Designing an antibody against phosphomevalonate dehydratase

A helix-borne tyrosine, offering both an aromatic ring and a hydroxyl, is the most distinctive residue of this site on phosphomevalonate dehydratase, an archaeal enzyme. The binder was an antibody Fv, with VH and VL each numbered sequentially rather than by an antibody convention. All structures, and all verdicts on binding, came from computation rather than measurement.

Target sequence: MKAYRIYKAKTLSFIKGVITGSLMVSNEPISFYGDIDVNSGVVVNKRHDLYGRSLKDKVLLIPHSRGSTVGPYILYSLSKRGLAPKAILSCETDTLLAVGCIISDIWYVHDVPRDLLNKRYDGITVKLTADNGTVILEVHNLKGDIF

Starting design: VH: EVQLVQSGAEVKKPGASVKVSCKASGYTFTDYFIYWVRQAPGQGLEWIGEIYPDNDLTNFNEKFKSRATLTVDTSTSTAYLELSSLRSEDTAVYYCAREDVTTYWGQGTLVTVSS VL: DIQMTQSPSSLSASVGDRVTITCKASQNVDLLLAWFQQKPGKAPKGLIRSGFSLESGVPSRFSGSGSGTDFTLTISSLQPEDFATYYCQQHYGSSRTFGQGTKVEIK

This is the structural model for those sequences.
């Protein structure tokens, strides 16, 4: 599969490797405590643009998280149930989200370019390569694609 | 800047109810939980419960679950705590707070319950 | 229900002293513990989130350590404005629990 577009973002210096997954895009911030059912991994807030969708194994892209100090616990619980996303990509840096990702073995990626925060990328295959605090995001949609 | 401004002090008789308001400004009200804490005179902090304004999700300390009601009005960015069947031991300062990386607190509301 | 026990309940100290306050959770809370400062007649003020940074405007003499069940707040050199009551709070589960508080008084 050939990369369509390349984006750069940041991560924690100790994150290294490659993951591939389906991009799940939300234009709205997410509260892992308020919006997610921990037993199913599904967005249960009817007012959220991801309502009814599962976070399991997705590469989740959000503008930022909605605040709650319980959020890290929910991410940890999702991970233990096998319902967590592979990575959480945020346009902004968020300390509580970072803690939640670290304790949950989820890749935390921040400073993601807002150009990628667009519903037309929803469901597109992405490849994330992390090394030395940098993430290269390769968007894989080869033809008939995004203008 | 984030601000939480609470309603004024109240004096109540045992068996009555009280409703304390908490008006938020300086941020997107529906993005963050509001939680409520009380402090009886000379005592420590006691968590009452919380509400998520975007969908009214609530969670309570079991001690208060049967007597406390949390609501929000998103059109005025205001959260409310109602505590029913008041007793003298409910005399306390009641605080609202916005839960985030940095916690912002209201100024407190003294509720006095006396016969 | 996760219970939080602080030690000591109170202490007397002088300006310049190193002060250590402990907080013990009844079960594992990972890094999910916060510390608050409260002065008489004032709302609490957040100091520390577990495993990360001081809240904005909090002096570097405050530090937090620990994980799991045992946590410590340290004030490396006590200042006059640090005489207050300190509370830990767990935010691991869907309920929140404060410790009973530690009053730091001037000797």
């Amino acid at each position: 599969m050939k990369a369509y577009r390349i984006y750069k973002a940041k991560t924690l210096s100790f994150i290294k490797g490659v993951i591939t997954g389906s991009l799940m895009v939300s234009n709205e911030p997410i509260s892992f405590y308020g919006d997610i059912d921990v037993n199913s991994g599904v967005v249960v807030n009817k007012r959220h643009d991801l309502y009814g969708r599962s976070l399991k194994d997705k590469v989740l892209l959000i503008p930022h998280s909605r605040g709650s100090t319980v959020g890290p616990y929910i991410l940890y619980s999702l991970s233990k149930r096998g319902l967590a996303p592979k990575a959480i990509l945020s346009c902004e840096t968020d300390t509580l989200l970072a803690v939640g990702c670290i304790i949950s073995d989820i890749w935390y990626v921040h400073d993601v370019p807002r150009d990628l925060l667009n519903k037309r990328y929803d469901g597109i295959t992405v490849k994330l390569t992390a090394d030395n605090g940098t993430v290269i995001l390769e968007v894989h949609n080869l033809k008939g694609d995004i203008f | 800047e984030v601000q939480l401004v609470q309603s004024g002090a109240e004096v109540k008789k045992p068996g009555a109810s009280v409703k304390v308001s908490c008006k938020a400004s300086g941020y997107t009200f529906t993005d963050y939980f509001i939680y409520w804490v009380r402090q009886a005179p000379g005592q420590g902090l006691e968590w009452i419960g919380e509400i998520y304004p975007d969908n009214d999700l609530t969670n309570f300390n079991e001690k208060f679950k049967s007597r406390a009601t949390l609501t929000v009005d998103t059109s005025t960015s205001t959260a409310y705590l109602e505590l029913s069947s008041l007793r003298s031991e409910d005399t306390a300062v009641y605080y609202c707070a916005r839960e985030d990386v940095t916690t912002y607190w209201g100024q407190g509301t003294l509720v006095t319950v006396s016969s | 229900d996760i219970q939080m026990t602080q030690s000591p309940s109170s202490l007397s100290a002088s300006v310049g002293d190193r002060v250590t306050i402990t907080c013990k959770a009844s079960q594992n809370v990972d890094l999910l513990l916060a510390w608050f400062q409260q002065k008489p007649g004032k709302a609490p003020k957040g100091l520390i989130r577990s495993g990360f940074s001081l809240e904005s405007g909090v002096p570097s003499r405050f530090s937090g350590s620990g994980s799991g069940t045992d946590f410590t707040l340290t004030i490396s050199s006590l200042q006059p404005e640090d005489f207050a009551t300190y509370y830990c709070q767990q935010h691991y589960g869907s309920s929140r629990t404060f410790g009973q508080g530690t009053k730091v008084e001037i000797k």

Each trial was made on the baseline, the best design up to that point.

Trial 1. VH L57F + VL S94L changed CDR-H2 and CDR-L3 of the starting design, which had no reliable pose from which to read contacts. The pair was predicted to strengthen binding and became the baseline. VH Phe57 lay against target Tyr33, and VL Leu94 against target Tyr33 and Tyr73. Hydrophobic cover probably suited these rings, though neither substitution can be credited alone.

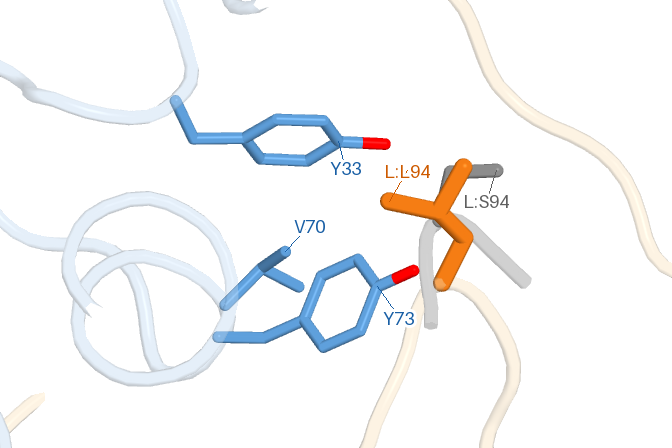
VL S94L near target Tyr33, Val70 and Tyr73, with the old side chain gray, the new one orange and target residues blue. Only one of the repeated predictions is pictured each time, with dashes for its possible hydrogen bonds; a bond that most other predictions lack is treated as absent in the text.

Trial 2. VL G51L replaced a CDR-L2 glycine that made no consistent target contact. The result was a large loss of predicted affinity, and the baseline stood. The variant could not be placed reliably. Leucine may have crowded the loop or disfavored a backbone shape that glycine allows.

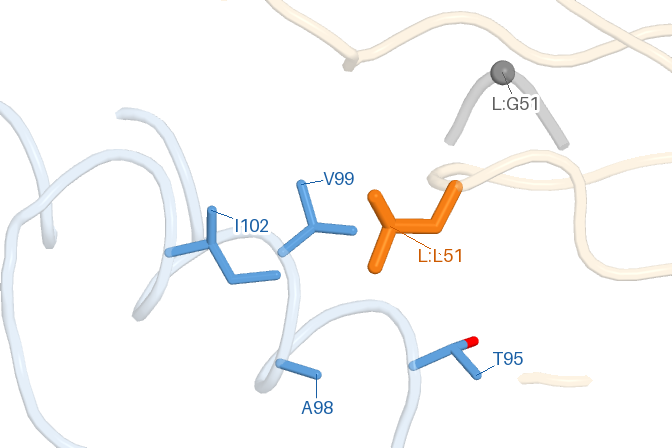
VL G51L laid onto the earlier pose, near target Thr95, Ala98, Val99 and Ile102.

Trial 3. VH D54T + VL G93Y altered two loops. VH Asp54 had hydrogen-bonded to target Asn45 and formed a salt bridge with target Arg66, despite the like charge of nearby target Asp35. VL Gly93 had grazed target Val70 and Tyr73. Severe impairment of modelled binding followed, and the pair was dropped. No dependable pose emerged; the missing charge, the added bulk or both could have been responsible.

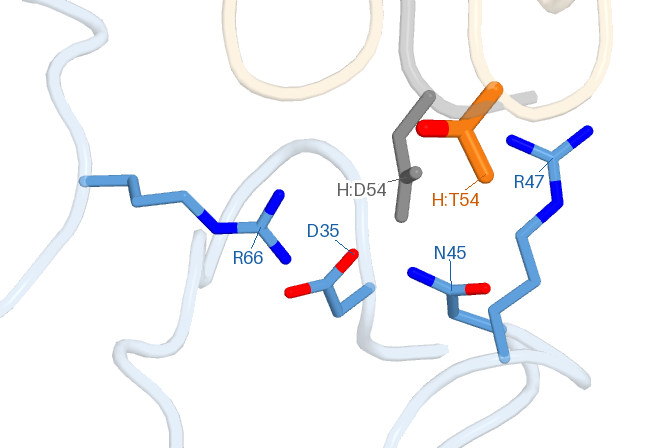
VH D54T near target Asp35, Asn45, Arg47 and Arg66.

Trial 4. VL L94I changed the leucine resting on target Tyr33 and Tyr73. Predicted affinity moved downward, so leucine stayed. The pose became uncertain. The two side chains are isomers, which suggests that shape mattered: isoleucine branches closer to the backbone.

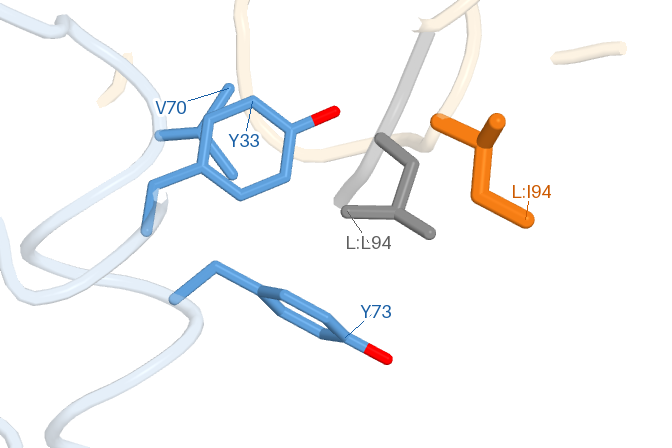
VL L94I laid onto the earlier pose, near target Tyr33, Val70 and Tyr73.

Trial 5. VH Y52H + VH D54E changed two CDR-H2 residues. Tyr52 had lain against target Ser31, Gly34 and Asp35 and hydrogen-bonded to target Asp35 and Arg66, while Asp54 engaged target Asn45 and Arg66. Against the baseline, the variant was expected to bind worse and was discarded. It had no trustworthy pose. A shorter ring and a longer acid may have misaligned this polar network, but their effects were not separated.

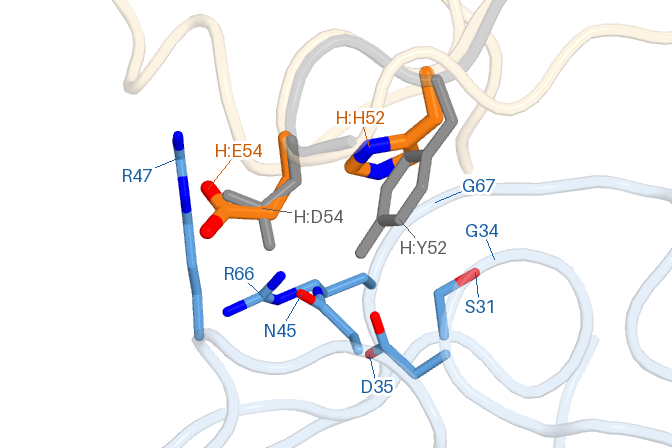
VH Y52H + VH D54E laid onto the earlier pose, near target Ser31, Gly34, Asp35, Asn45, Arg47, Arg66 and Gly67.

Trial 6. VL R49G removed a framework side chain that had pressed against target Thr69 and Leu96. This was a large predicted improvement and became the baseline. Gly49 made no lasting contact, VH Asp100 left target Gly67 and the like-charged Asp94, and VL His91 lost a hydrogen bond to the target Thr69 backbone. These contacts do not readily explain the gain. Perhaps a bulky, charged arginine had been costly to bury beside a leucine.

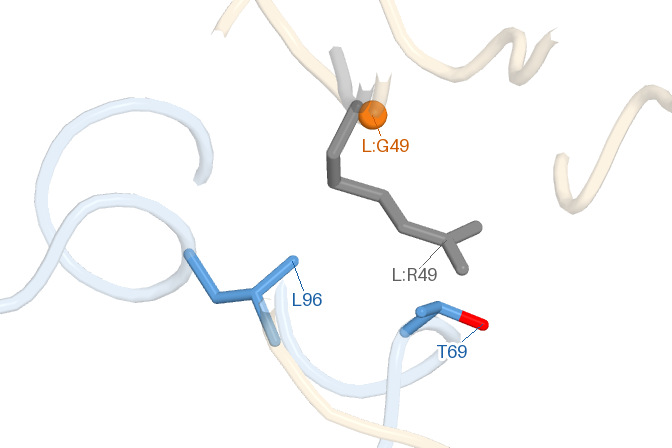
VL R49G near target Thr69 and Leu96.

Trial 7. VH Y52F removed the hydroxyl from the tyrosine that hydrogen-bonded to target Asp35 and Arg66. It was predicted to weaken binding and was not kept. Phenylalanine still touched target Ser31, Gly34 and Arg66, but both hydrogen bonds disappeared. The hydroxyl, able to donate and accept, apparently supplied something the ring could not.

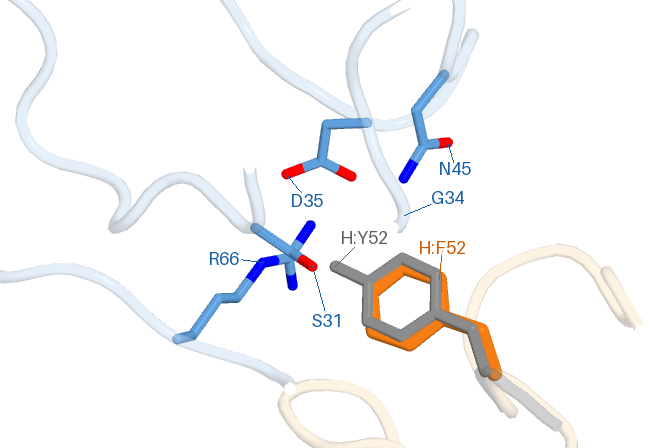
VH Y52F near target Ser31, Gly34, Asp35, Asn45 and Arg66.

Trial 8. VL Y92F made the same change in CDR-L3, where Tyr92 lay against target Tyr73. Predicted affinity suffered a large loss, and tyrosine was retained. Phe92 instead touched target Thr20, outside the site, and formed a backbone hydrogen bond with it. The binder had evidently shifted, though the contacts do not show why the hydroxyl mattered.

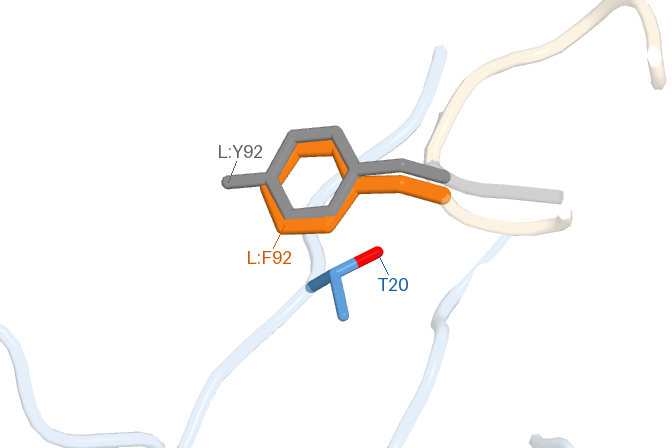
VL Y92F near target Thr20, with the old binder laid onto the new pose.

Trial 9. VL S50V replaced a CDR-L2 serine nestled against target Val99. Modelled binding was greatly impaired, leaving the baseline in place. Valine only brushed target Thr69 and Val99, and VH Val101 lost target Leu96. Even beside a hydrophobic residue, there may have been too little room for a branched side chain.

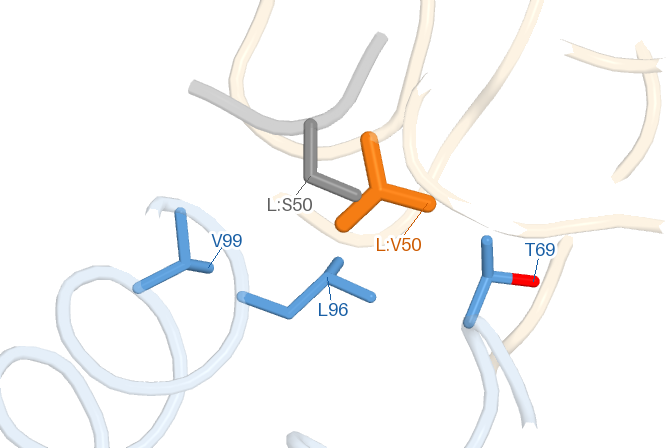
VL S50V near target Thr69, Leu96 and Val99.

Trial 10. VL D30I replaced a CDR-L1 aspartate that just reached target Ile103. Predicted affinity rose, giving a new baseline. Ile30 settled against target Tyr76 and Ile103, and VL Tyr92 also reached target Tyr76, although VH Phe33 lost a backbone hydrogen bond to target Gly67. This nonpolar helical surface probably preferred hydrocarbon to a carboxylate.

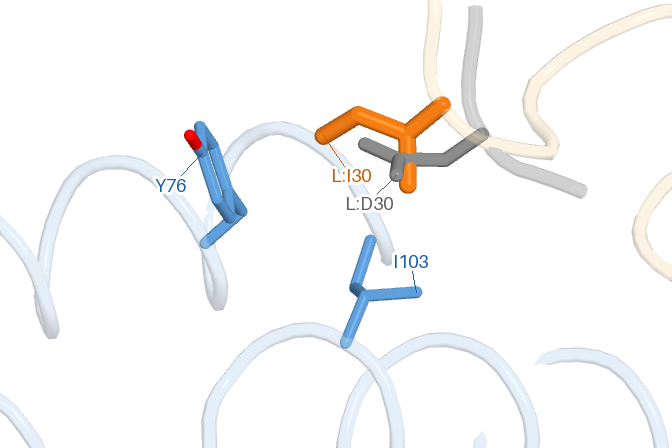
VL D30I near target Tyr76 and Ile103.

Trial 11. VL I30D + VL H91Q restored the aspartate in place of the isoleucine touching target Tyr76 and Ile103, and replaced a histidine touching target Thr69. The variant was expected to bind far worse than the baseline and was set aside. Gln91 kept target Thr69, but Asp30 reached only target Ile103, and VL Tyr92 also lost target Tyr76. Given trial 10, the reversal probably contributed; glutamine's share remained unknown.

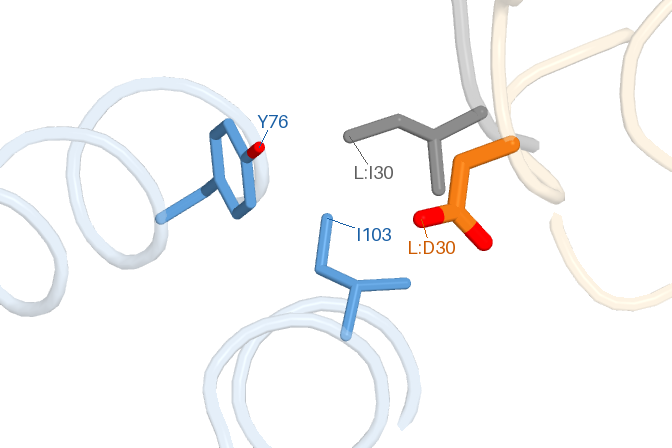
VL I30D near target Tyr76 and Ile103.

Trial 12. VH D100E lengthened a CDR-H3 acid that rested on target Gly67. In prediction this was a roughly neutral change, so aspartate stayed. Glu100 touched target Arg66 and Leu96 and hydrogen-bonded to the target Gly67 backbone, as VH Asp31 and Phe33 now did too. The extra contacts brought no clear benefit, perhaps because ordering a longer side chain offset them.

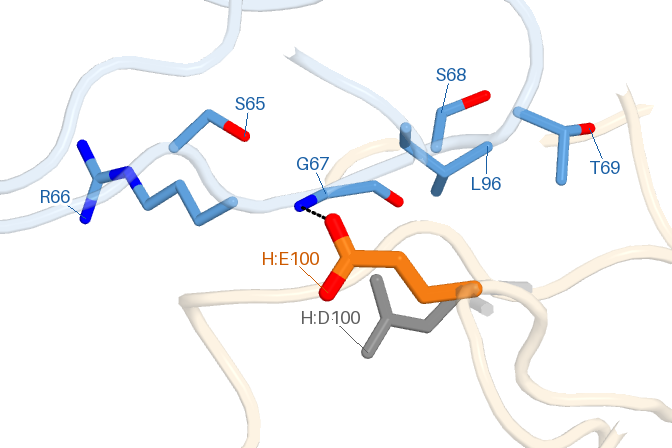
VH D100E near target Ser65, Arg66, Gly67, Ser68, Thr69 and Leu96.

Trial 13. VH Y52K + VH N59V returned to CDR-H2. Tyr52 now touched target Ser31 and Gly34 and hydrogen-bonded to target Arg66, while Asn59 hydrogen-bonded to target Tyr33. The pair was predicted to weaken binding and was dropped. Lys52 formed a salt bridge with target Asp35 and Val59 lay against target Tyr33, but both original hydrogen bonds vanished, as did the salt bridge from VH Asp54 to target Arg47. One new ion pair apparently could not repay these combined losses.

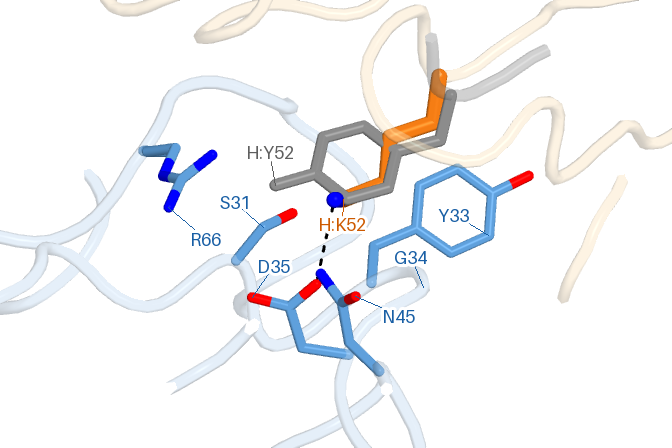
VH Y52K near target Ser31, Tyr33, Gly34, Asp35, Asn45 and Arg66.

Trial 14. VH E50L replaced a CDR-H2 glutamate that touched and hydrogen-bonded to target Tyr33. A large loss of predicted affinity resulted, so glutamate remained. Leu50 found no stable partner, and VH Tyr52 moved from target Ser31 and Arg66 toward target Tyr33. The carboxylate had probably helped fix the pose by accepting a hydrogen bond from the target's hydroxyl.

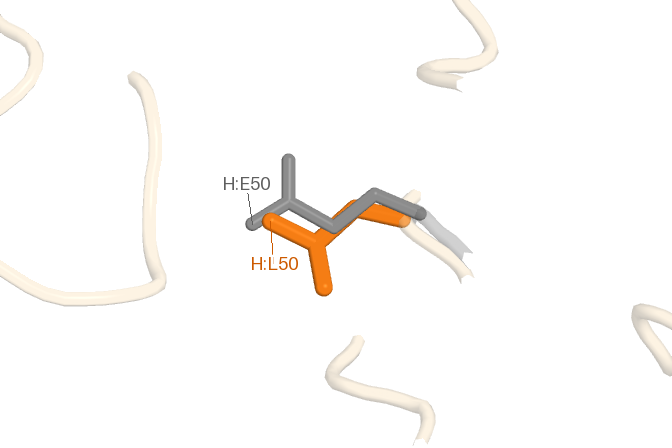
VH E50L with the old binder laid onto the new pose, where no target residue is close enough to be drawn.

Trial 15. VH E99L + VL L31M changed CDR-H3 and CDR-L1. VH Glu99 had hydrogen-bonded to target Ser68 and Thr69, while VL Leu31 skimmed target Ile103. Modelled binding was enhanced, and both were carried forward. VH Leu99 made a backbone-to-backbone hydrogen bond with target Thr69, as VH Asp31 and Phe33 did with target Gly67. VL Met31 lay across target Val99 and Ile103, although VL Leu94 lost target Tyr73. Backbone pairing and fuller hydrophobic cover may both have helped, but neither substitution was tested alone.

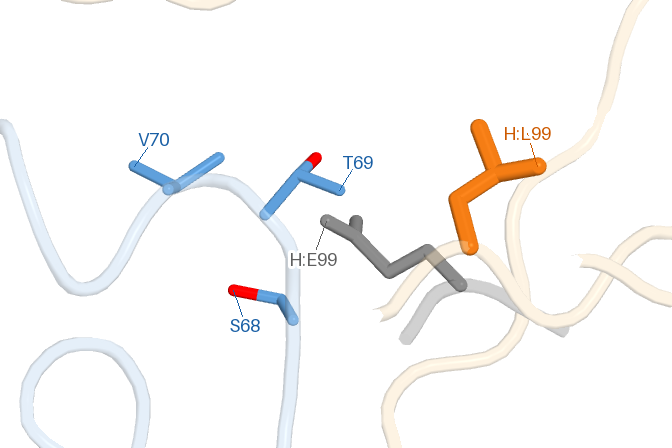
VH E99L near target Ser68, Thr69 and Val70.

That last baseline was the best design overall, carrying VH L57F + E99L and VL D30I + L31M + R49G + S94L. It had a confidently modelled interface and was predicted to bind far better than the start.

Final design: VH: EVQLVQSGAEVKKPGASVKVSCKASGYTFTDYFIYWVRQAPGQGLEWIGEIYPDNDFTNFNEKFKSRATLTVDTSTSTAYLELSSLRSEDTAVYYCARLDVTTYWGQGTLVTVSS VL: DIQMTQSPSSLSASVGDRVTITCKASQNVIMLLAWFQQKPGKAPKGLIGSGFSLESGVPSRFSGSGSGTDFTLTISSLQPEDFATYYCQQHYGLSRTFGQGTKVEIK

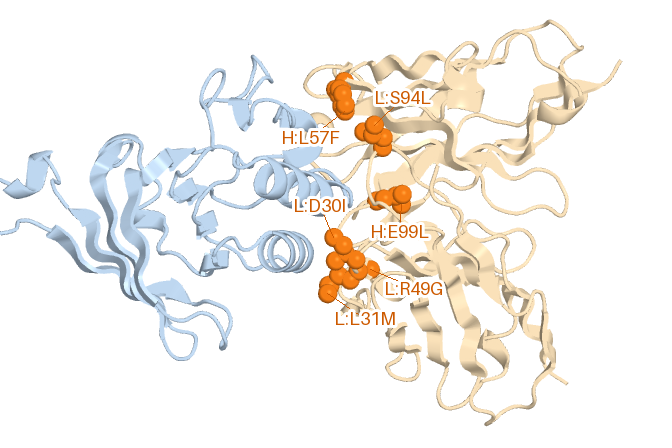
The final complex, with the target pale blue, the binder pale orange and side chains that differ from the start as orange spheres.

The predictions favored a binder matched to each part of the site. Around target Tyr33, they favored the ring of VH Phe57 alongside hydrogen-bonding partners, especially VH Glu50, supported by VH Asn59 and VL Arg96. The charged patch of target Asp35, Arg47 and Arg66 suited a tyrosine at VH 52 and aspartates at VH 31 and 54. The target loop from Gly67 to Thr69 was held largely through backbone hydrogen bonds, with VH 31, 33, 99 and 100. The helical face of target Tyr73, Tyr76, Val99 and Ile103 suited hydrophobic side chains at VL 30 to 32 and a tyrosine at VL 92.

The predictions argued against arginine at VL 49, aspartate at VL 30, added bulk at VL 50 or 51, and isoleucine in place of VL Leu94. They also disfavored removing either tyrosine hydroxyl, at VH 52 or VL 92, or the carboxylate at VH 50.